# Designing a minibinder against a glyoxylase-like hydrolase

The target is a glyoxylase-like metal-dependent hydrolase (beta-lactamase superfamily II) from the Terrabacteria group.

Target sequence: MKIIALTLGPLATNCYILFSEATKHAIVIDPAAEAKEIQKALTKFDLQLKKILLTHGHADHIGALEELRALYPDVPVAMHQADQAYLSDPKLNLSAYQYQSVKAQPAEEFLTEGDTVVLDDIRLEVLETPGHTPGGISFYAAEPGVVFVGDALFQGSIGRTDFPGGSMSQLITRIEEKLLSLADATVVLSGHGPSTTIGEEKRCNPFLNMKKQ

Starting binder: MSSSLSPELRAAVERLRGKKINEDPDDAVTEAEARALAREYKHVAILFDPDSPDGLWYFAVLDPDDIQ

Computed backbone of the complex, before any changes:
């Protein structure tokens, strides 16, 4: 499995394209913006898009979704059901405060804790990591040791929890239970900014080391 | 805080414009370099191979004419 990262839109959101080298079949995670750049990347690498996955429903992670649906009409979109309303509600997805609202059609598939997304040799385990949004999920590829966390965990930080539906205690608890239990060498691919590892964040993340003792 | 890319990386962007994907180990970059390229240039994709033990990245230039 190889991973393309595109930094898209005004918030510099990471859109990931995962693909099987053997089949050229691909998954897009968080089609943030600039659908033509996503299409160029798929074309440049000779990829066939098979599935779109959403880590959560904020506008900066779904901004290209409807344009991609028009380009690839037979490709299903999967997300956690608790964020489904974000797709159609600019106040929930936070685009109501932009010059142009973001709206999208409902997802075709819903994912919950312990589900697997399988595409050829690509296998992703779904981990529920809510707290930035109620339906926040992470996608764990155990074989290569990579986890796509959306806006749950960043290098040296965690996602904001002060938006509607956010909870800092929930987010920290779910990071500790679902992400920090992974192997220390696991590479964390976040919705914004650089990669990190589970081991690095265990040791150095100030939000995960707030306890005094 | 300097956002300058090296002259070598700027030349690599122009050299790879209109080319096929290049995963030559001699063209590998750090993640910091890959992300600096993606910030400065429109139409740059960065590639990560999780089986790479050195944590090195690659980049490709996406051309306007790549869409059919």
């Amino acid at each position: 499995m190889k991973i393309i990262a595109l930094t898209l839109g005004p918030l510099a959101t990471n859109c990931y394209i995962l693909f099987s080298e053997a089949t050229k079949h691909a998954i897009v995670i968080d089609p943030a913006a600039e659908a033509k750049e996503i299409q160029k990347a798929l074309t440049k690498f000779d990829l066939q898009l098979k599935k779109i996955l959403l880590t959560h429903g904020h506008a900066d992670h779904i901004g290209a979704l409807e344009e991609l649906r028009a380009l690839y009409p037979d490709v299903p979109v999967a997300m956690h059901q608790a964020d489904q309303a974000y797709l159609s509600d600019p106040k929930l997805n936070l685009s109501a405060y932009q010059y142009q609202s973001v709206k999208a059609q409902p997802a075709e598939e819903f994912l919950t804790e312990g589900d697997t997304v399988v595409l050829d040799d690509i296998r992703l385990e779904v981990l529920e990591t809510p707290g930035h949004t109620p339906g926040g999920i992470s996608f764990y590829a155990a074989e290569p040791g990579v986890v796509f966390v959306g806006d749950a965990l960043f290098q040296g930080s965690i996602g904001r929890t002060d938006f509607p539906g956010g909870s800092m205690s929930q987010l920290i608890t779910r990071i500790e239970e679902k992400l920090l239990s992974l192997a220390d060498a696991t590479v964390v691919l976040s919705g914004h900014g650089p990669s990190t590892t589970i081991g690095e964040e265990k040791r150095c993340n100030p939000f995960l080391n707030m306890k005094k003792q | 805080m300097s956002s300058s890319l090296s002259p070598e990386l700027r030349a690599a962007v122009e050299r790879l414009r209109g080319k096929k994907i290049n995963e030559d180990p001699d063209d590998a970059v750090t993640e910091a370099e890959a992300r600096a390229l993606a910030r400065e240039y429109k139409h740059v994709a960065i590639l990560f191979d999780p089986d790479s033990p050195d944590g090195l990245w690659y980049f490709a230039v996406l051309d306007p004419d790549d869409i059919q």

Every structure and binding effect here is computed rather than measured.

## The paired strands and flanking contacts

The first mutant changes binder serine 4 to glutamine and proline 64 to glycine, both in loops. Ser4 has no stable target contact, and Pro64 only grazes target Lys40. The mutant ranks about the same, so the starting design remains the incumbent, the best so far. Neither new residue engages the target, and binder Asp63 loses its salt bridge to target Lys44, suggesting that this bridge is dispensable.

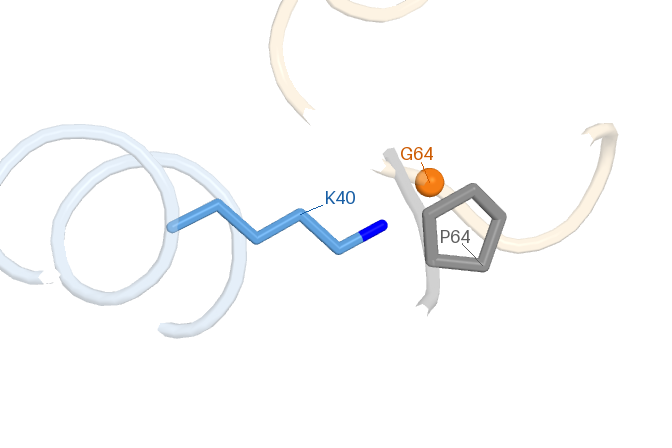
Proline 64 to glycine near target Lys40, with the old side chain gray, the new one orange and the target blue. Here and below, any dashes link polar atoms that lie close in one sampled model; the discussion ignores those that don't recur across predictions.

Next, loop glutamate 23 goes to aspartate and strand phenylalanine 48 to asparagine. Glu23 forms a salt bridge with target Lys2, while Phe48 pairs its backbone with target Ile3 and rests against target Val187. This mutant is far inferior by the score and has no reliable pose. Putting a small polar group on a hydrophobic patch may be costly, though the shortened acid could contribute.

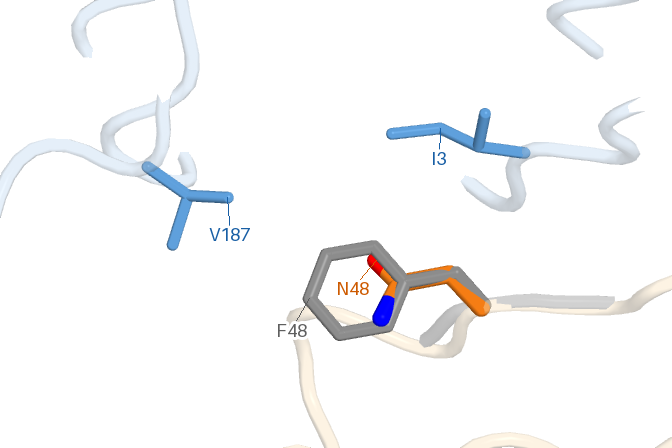
Phenylalanine 48 to asparagine beside target Ile3 and Val187.

Leucine 62 to glutamate comes with proline 64 to tyrosine. Binder Leu62 lies against Lys40, Ala41 and Lys44 of a target helix, which Pro64 brushes. The pair ranks far worse. Glu62 packs against only Lys44, Tyr64 finds no partner, and binder Lys19 and His43 lose their hydrogen bonds to the helix. Despite its lysines, this surface probably prefers a hydrophobic partner for their carbon stems.

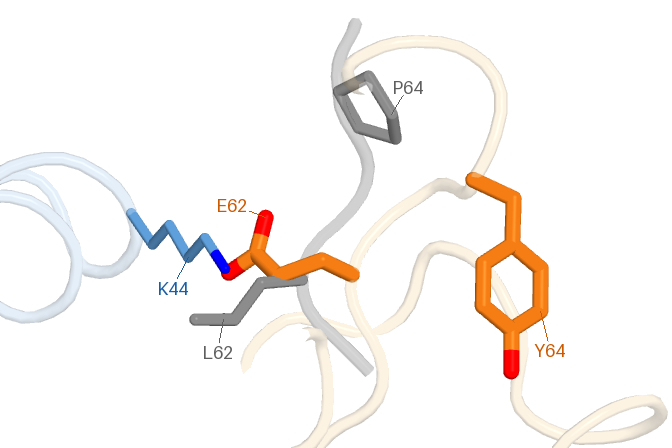
Leucine 62 to glutamate and proline 64 to tyrosine, with target Lys44.

Another mutant takes phenylalanine 48 to tryptophan, over target Val187, and loop aspartate 66 to tryptophan, against target Lys44. It is a much poorer predicted binder. Trp48 spreads across target Ile3, Val146, Val187 and Leu189, while Trp66 disengages and its neighbours lose helix contacts. Either substitution could be responsible, but broader packing at one position does not guarantee a better design.

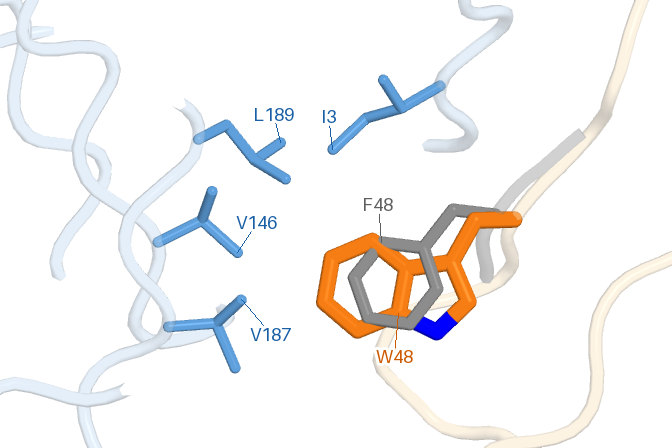
Phenylalanine 48 to tryptophan among target Ile3, Val146, Val187 and Leu189.

Arginine 35 to lysine is paired with aspartate 66 to leucine. From the binder's second helix, Arg35 hydrogen-bonds to target Asn14 and the Gly193 backbone and leans on Pro194; binder Asp66 touches target Lys44. The result ranks far worse, with no dependable pose. Lysine keeps the charge but may be unable to span two partners as arginine's guanidinium does, although position 66 could also matter.

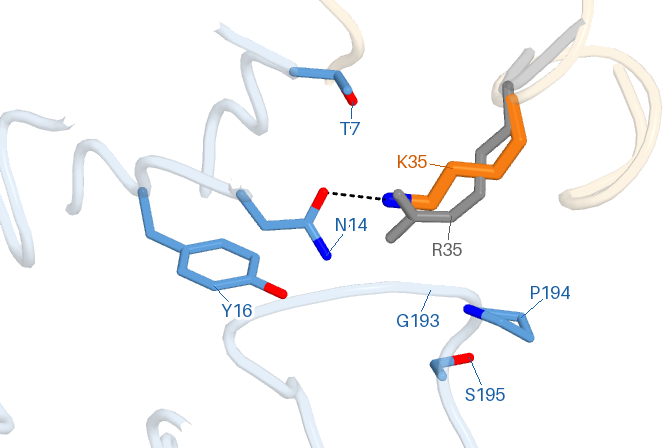
Arginine 35 to lysine near target Asn14, Gly193 and Pro194.

Glutamate 23 to aspartate returns, with leucine 62 to alanine and proline 64 to leucine. The old residues meet target Lys2, the helix face and the edge of Lys40, respectively. By the score, this mutant is far inferior. Asp23 keeps the salt bridge and Leu64 now packs against target Lys40, but Ala62 hardly reaches target Lys44. Lost helix coverage is a plausible cause.

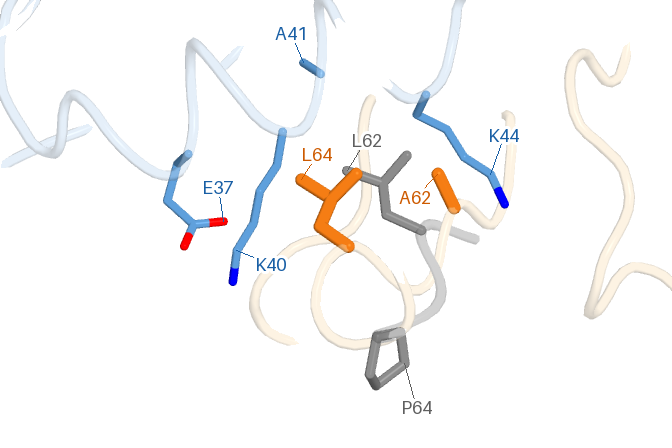
Leucine 62 to alanine and proline 64 to leucine beside target Lys40, Ala41 and Lys44.

Isoleucine 21 to proline accompanies phenylalanine 48 to tyrosine. Ile21 reaches from a loop to target Lys44 and Phe45, and Phe48 covers target Val187. This mutant ranks better and becomes the incumbent, carrying both substitutions forward. Pro21 retains the old contacts, while Tyr48 keeps the strand pairing and packs against both target Ile3 and Val187. Proline may stiffen the loop, or tyrosine may fit the patch better; their effects cannot be separated.

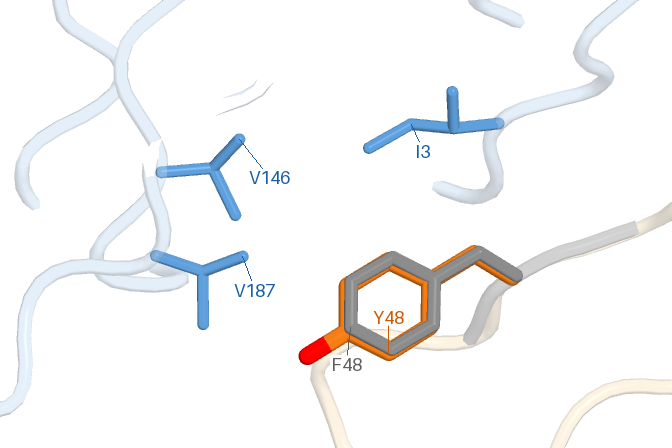
Phenylalanine 48 to tyrosine beside target Ile3, Val146 and Val187.

## The target helix and the binder's tail

On this background, lysine 42 goes to serine and leucine 62 to phenylalanine. Loop residue Lys42 has no lasting contact, whereas Leu62 covers target Lys40, Ala41 and Lys44. Predicted binding is much poorer. Ser42 skims target Glu37, Phe62 packs against only target Lys44, and binder Lys19, His43 and Val61 lose hydrogen bonds to the helix. The rigid ring may fit here less well than leucine's branched chain.

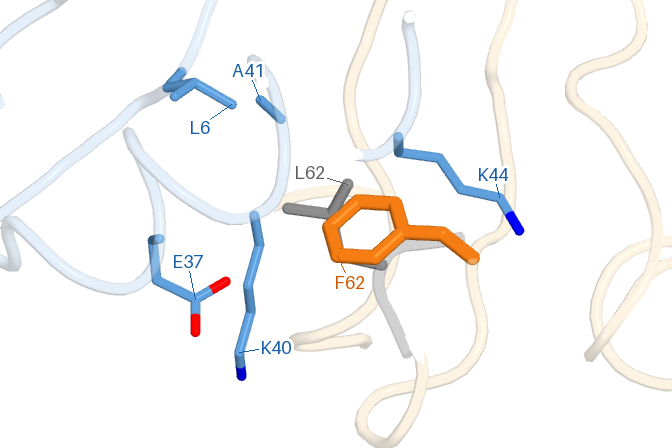
Leucine 62 to phenylalanine near target Glu37, Lys40, Ala41 and Lys44.

The next mutant changes alanine 12 to leucine, leucine 37 to valine and isoleucine 67 to proline. The first two sit in binder helices without stable target contacts, and Ile67, in the tail, touches target Lys40. Superior by the score, this becomes the incumbent with all three substitutions. None of the new residues engages the target, and binder Asp66 stops packing against target Lys44, so the contacts do not explain the gain.

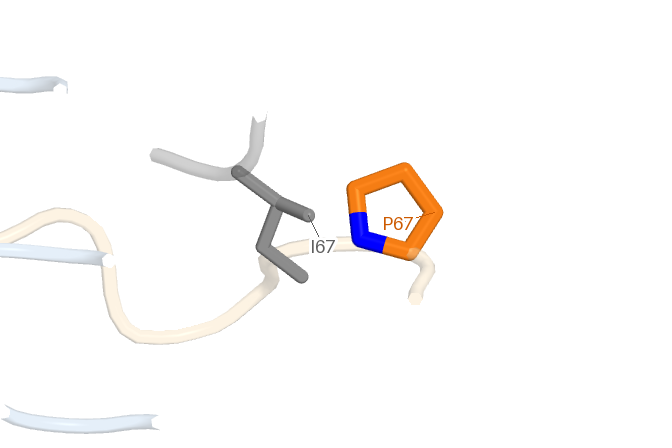
Isoleucine 67 to proline, with no target residue close enough to draw.

Histidine 43 to lysine, tyrosine 48 to arginine and leucine 62 to glutamine arrive together. Loop residue His43 hydrogen-bonds to target Glu37, Tyr48 covers target Ile3 and Val187, and Leu62 lies along the target helix. The mutant ranks far worse, and its placement is uncertain. Making two hydrophobic contact points strongly polar probably hurts, and losing histidine may add to the cost.

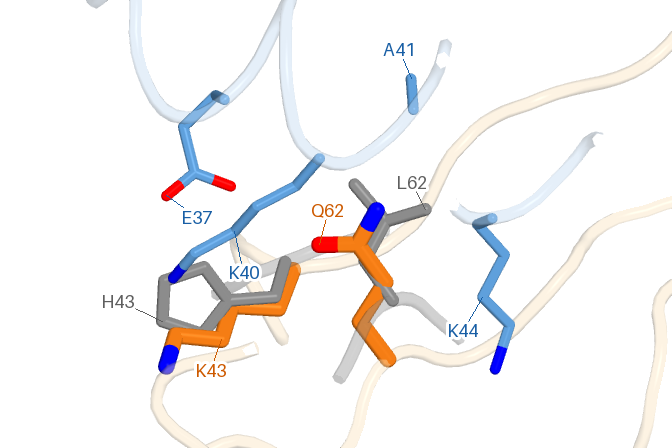
Leucine 62 to glutamine and histidine 43 to lysine beside target Glu37, Lys40, Ala41 and Lys44.

## Along the binder's first strand

Alanine 45 to serine is combined with aspartate 49 to leucine. Strand residue Ala45 lightly touches target Ile4, Ala5, Leu6 and Phe45, and Asp49, just past the strand, meets target Lys2. This is a poorer predicted binder. Both positions keep their contacts, but binder His43 and Val61 lose backbone hydrogen bonds to the helix. A hydroxyl in nonpolar surroundings, or the loss of an acid near lysine, could be responsible.

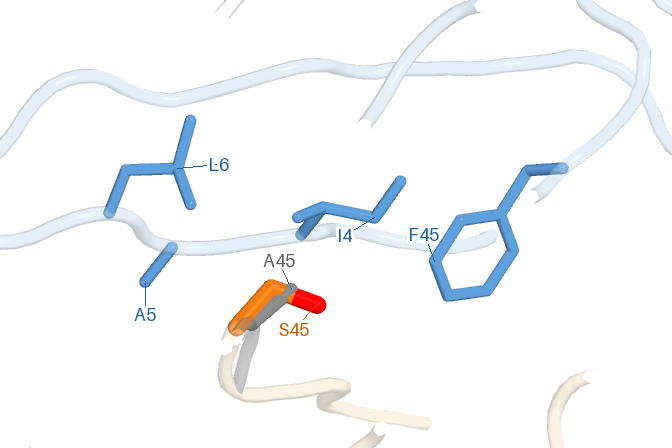
Alanine 45 to serine among target Ile4, Ala5, Leu6 and Phe45.

Now isoleucine 46 goes to leucine, valine 61 to aspartate and aspartate 63 to tyrosine. Ile46 pairs with target Ala5, while second-strand Val61 and loop Asp63 hold target Lys44 by a backbone hydrogen bond and a salt bridge, respectively. The mutant ranks worse. Leu46 preserves the pairing and Asp61 takes over the bridge, but binder Arg35 and His43 lose hydrogen bonds. Removing beta-branched residues, which favor strands, may loosen the sheet.

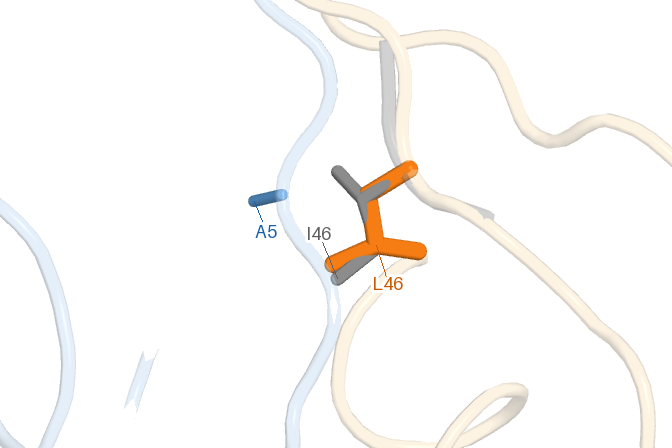
Isoleucine 46 to leucine opposite target Ala5.

A related mutant changes isoleucine 46 to lysine, aspartate 49 to leucine and valine 61 to glutamate, at contacts with target Ala5, Lys2 and Lys44, respectively. It is far inferior by the score and yields no trustworthy pose. A charge at the seam between the paired strands may be hard to accommodate, though no substitution is isolated.

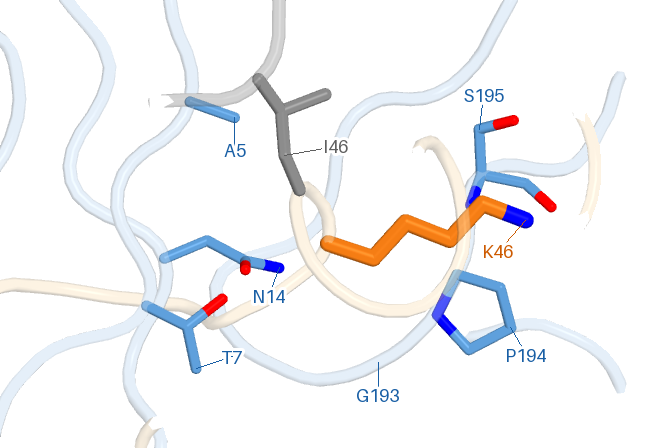
Isoleucine 46 to lysine, overlaid on the incumbent's pose near target Ala5, Thr7 and Asn14.

## The rim and the hydrophobic patches

Glutamate 23 to tyrosine comes with aspartate 63 to tyrosine. These acids form salt bridges with target Lys2 and Lys44, and Glu23 also lies near the like-charged target Glu21. The mutant ranks about level with the incumbent and is not kept. Tyr23 rests on target Lys2 and Phe19, Tyr63 grazes target Lys40, and binder Lys20 gains a bridge to target Asp46. The original bridges seem modest in value, or replaceable.

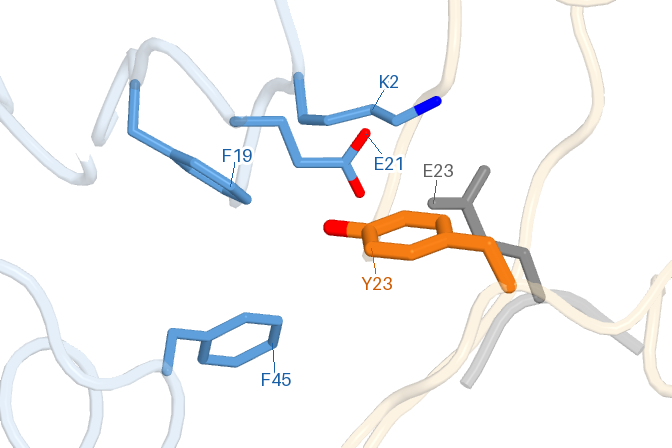
Glutamate 23 to tyrosine near target Lys2, Phe19, Glu21 and Phe45.

Tyrosine 48 to glutamine joins proline 64 to leucine and glutamine 68 to tyrosine. Tyr48 lies on target Ile3 and Val187, Pro64 brushes target Lys40, and terminal Gln68 has no fixed partner. This is a much poorer predicted binder. Gln48 keeps the backbone hydrogen bond but loses the packing, while contacts at the other two positions are unchanged. The missing ring is the likeliest cause.

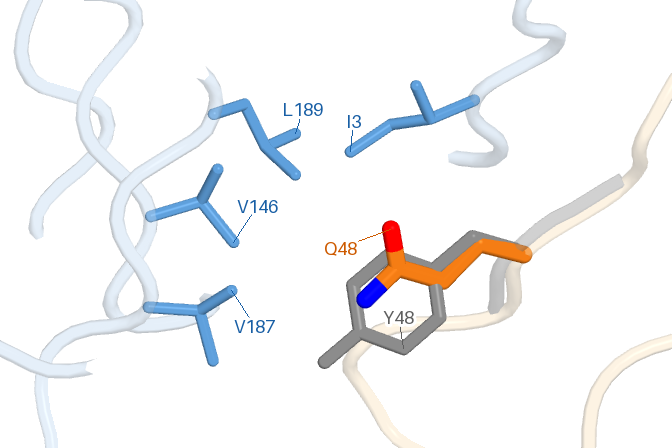
Tyrosine 48 to glutamine beside target Ile3, Val146, Val187 and Leu189.

Arginine 35 to leucine is tried with leucine 47 to lysine. Arg35 bonds to target Asn14 and Gly193, and strand residue Leu47 nestles against target Phe19 and Phe45. The mutant ranks far worse. It docks differently, with Leu35 on target Phe45 and Lys47 reaching target Ala5 and Gly193. Reversing the polarity of both positions probably undermines the original pose.

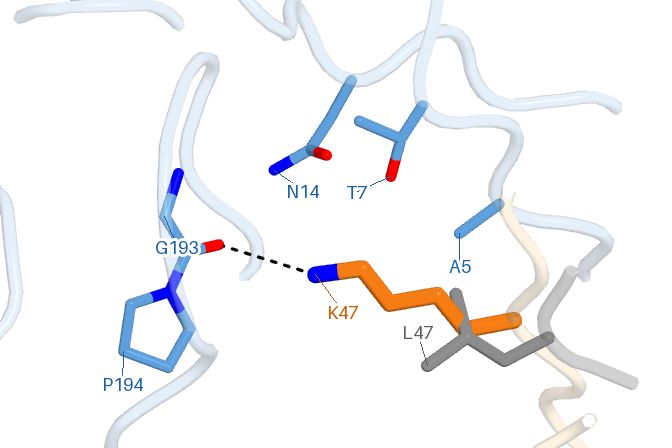
Leucine 47 to lysine near target Ala5 and Gly193, with the old binder overlaid on the new pose.

Another mutant changes proline 21 to glycine, aspartate 27 to threonine and leucine 62 to phenylalanine. Pro21 touches target Lys44 and Phe45, loop residue Asp27 has no stable contact, and Leu62 covers the target helix. By the score it is far inferior. Phe62 keeps most helix contacts, but Gly21 and Thr27 make none that last, and binder Lys19 and Glu23 lose their bonds to the target. Glycine may slacken that loop, compounding an imperfect fit at position 62.

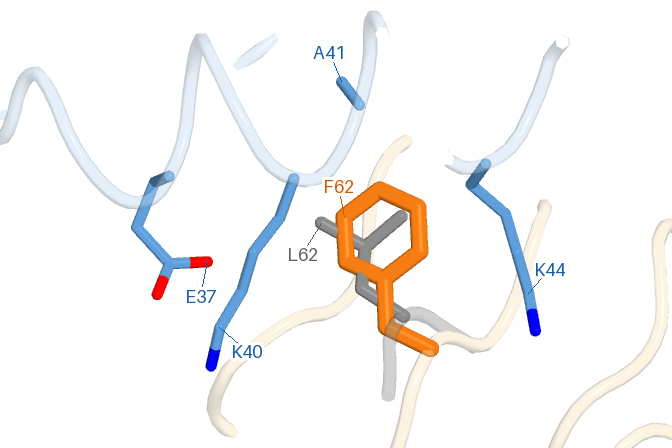
Leucine 62 to phenylalanine beside target Glu37, Lys40, Ala41 and Lys44.

## The whole interface

The best design carries Leu12, Pro21, Val37, Tyr48 and Pro67, and ranks far better than the start.

Final binder: MSSSLSPELRALVERLRGKKPNEDPDDAVTEAEARAVAREYKHVAILYDPDSPDGLWYFAVLDPDDPQ

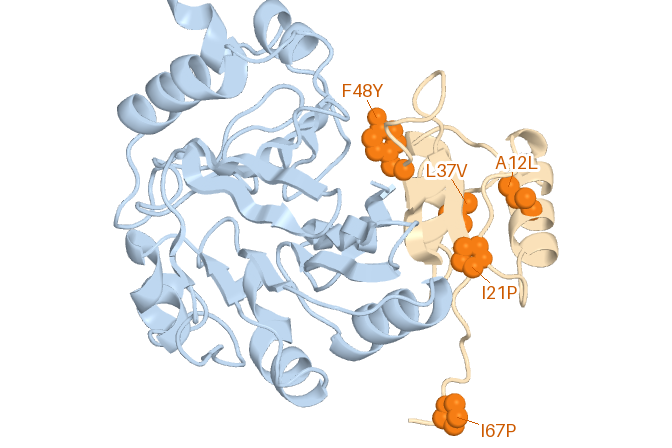
The final complex, with the target pale blue, the binder pale orange and substituted side chains as orange spheres.

The predictions favor a binder strand whose positions 46 and 48 pair with target Ala5 and Ile3. Its preferred side chains are a beta-branched Ile46, a hydrophobic Leu47 against target Phe19 and Phe45, and a single aromatic ring at 48 over target Val187. On the target helix, they favor medium-sized, aliphatic Leu62 from the binder, supported by Pro21 and hydrogen bonds from Lys19, His43 and Val61. Binder Arg35 and the untested Glu31 supply hydrogen bonds to the target loop around Pro194.

The salt bridges from binder positions 23 and 63 appear negotiable. Since every mutant combines substitutions, the things to avoid remain inferences: charges at binder positions 46 and 47, nonaromatic polar residues or perhaps tryptophan at 48, smaller, polar or aromatic residues at 62, glycine at 21, and loss of arginine at 35.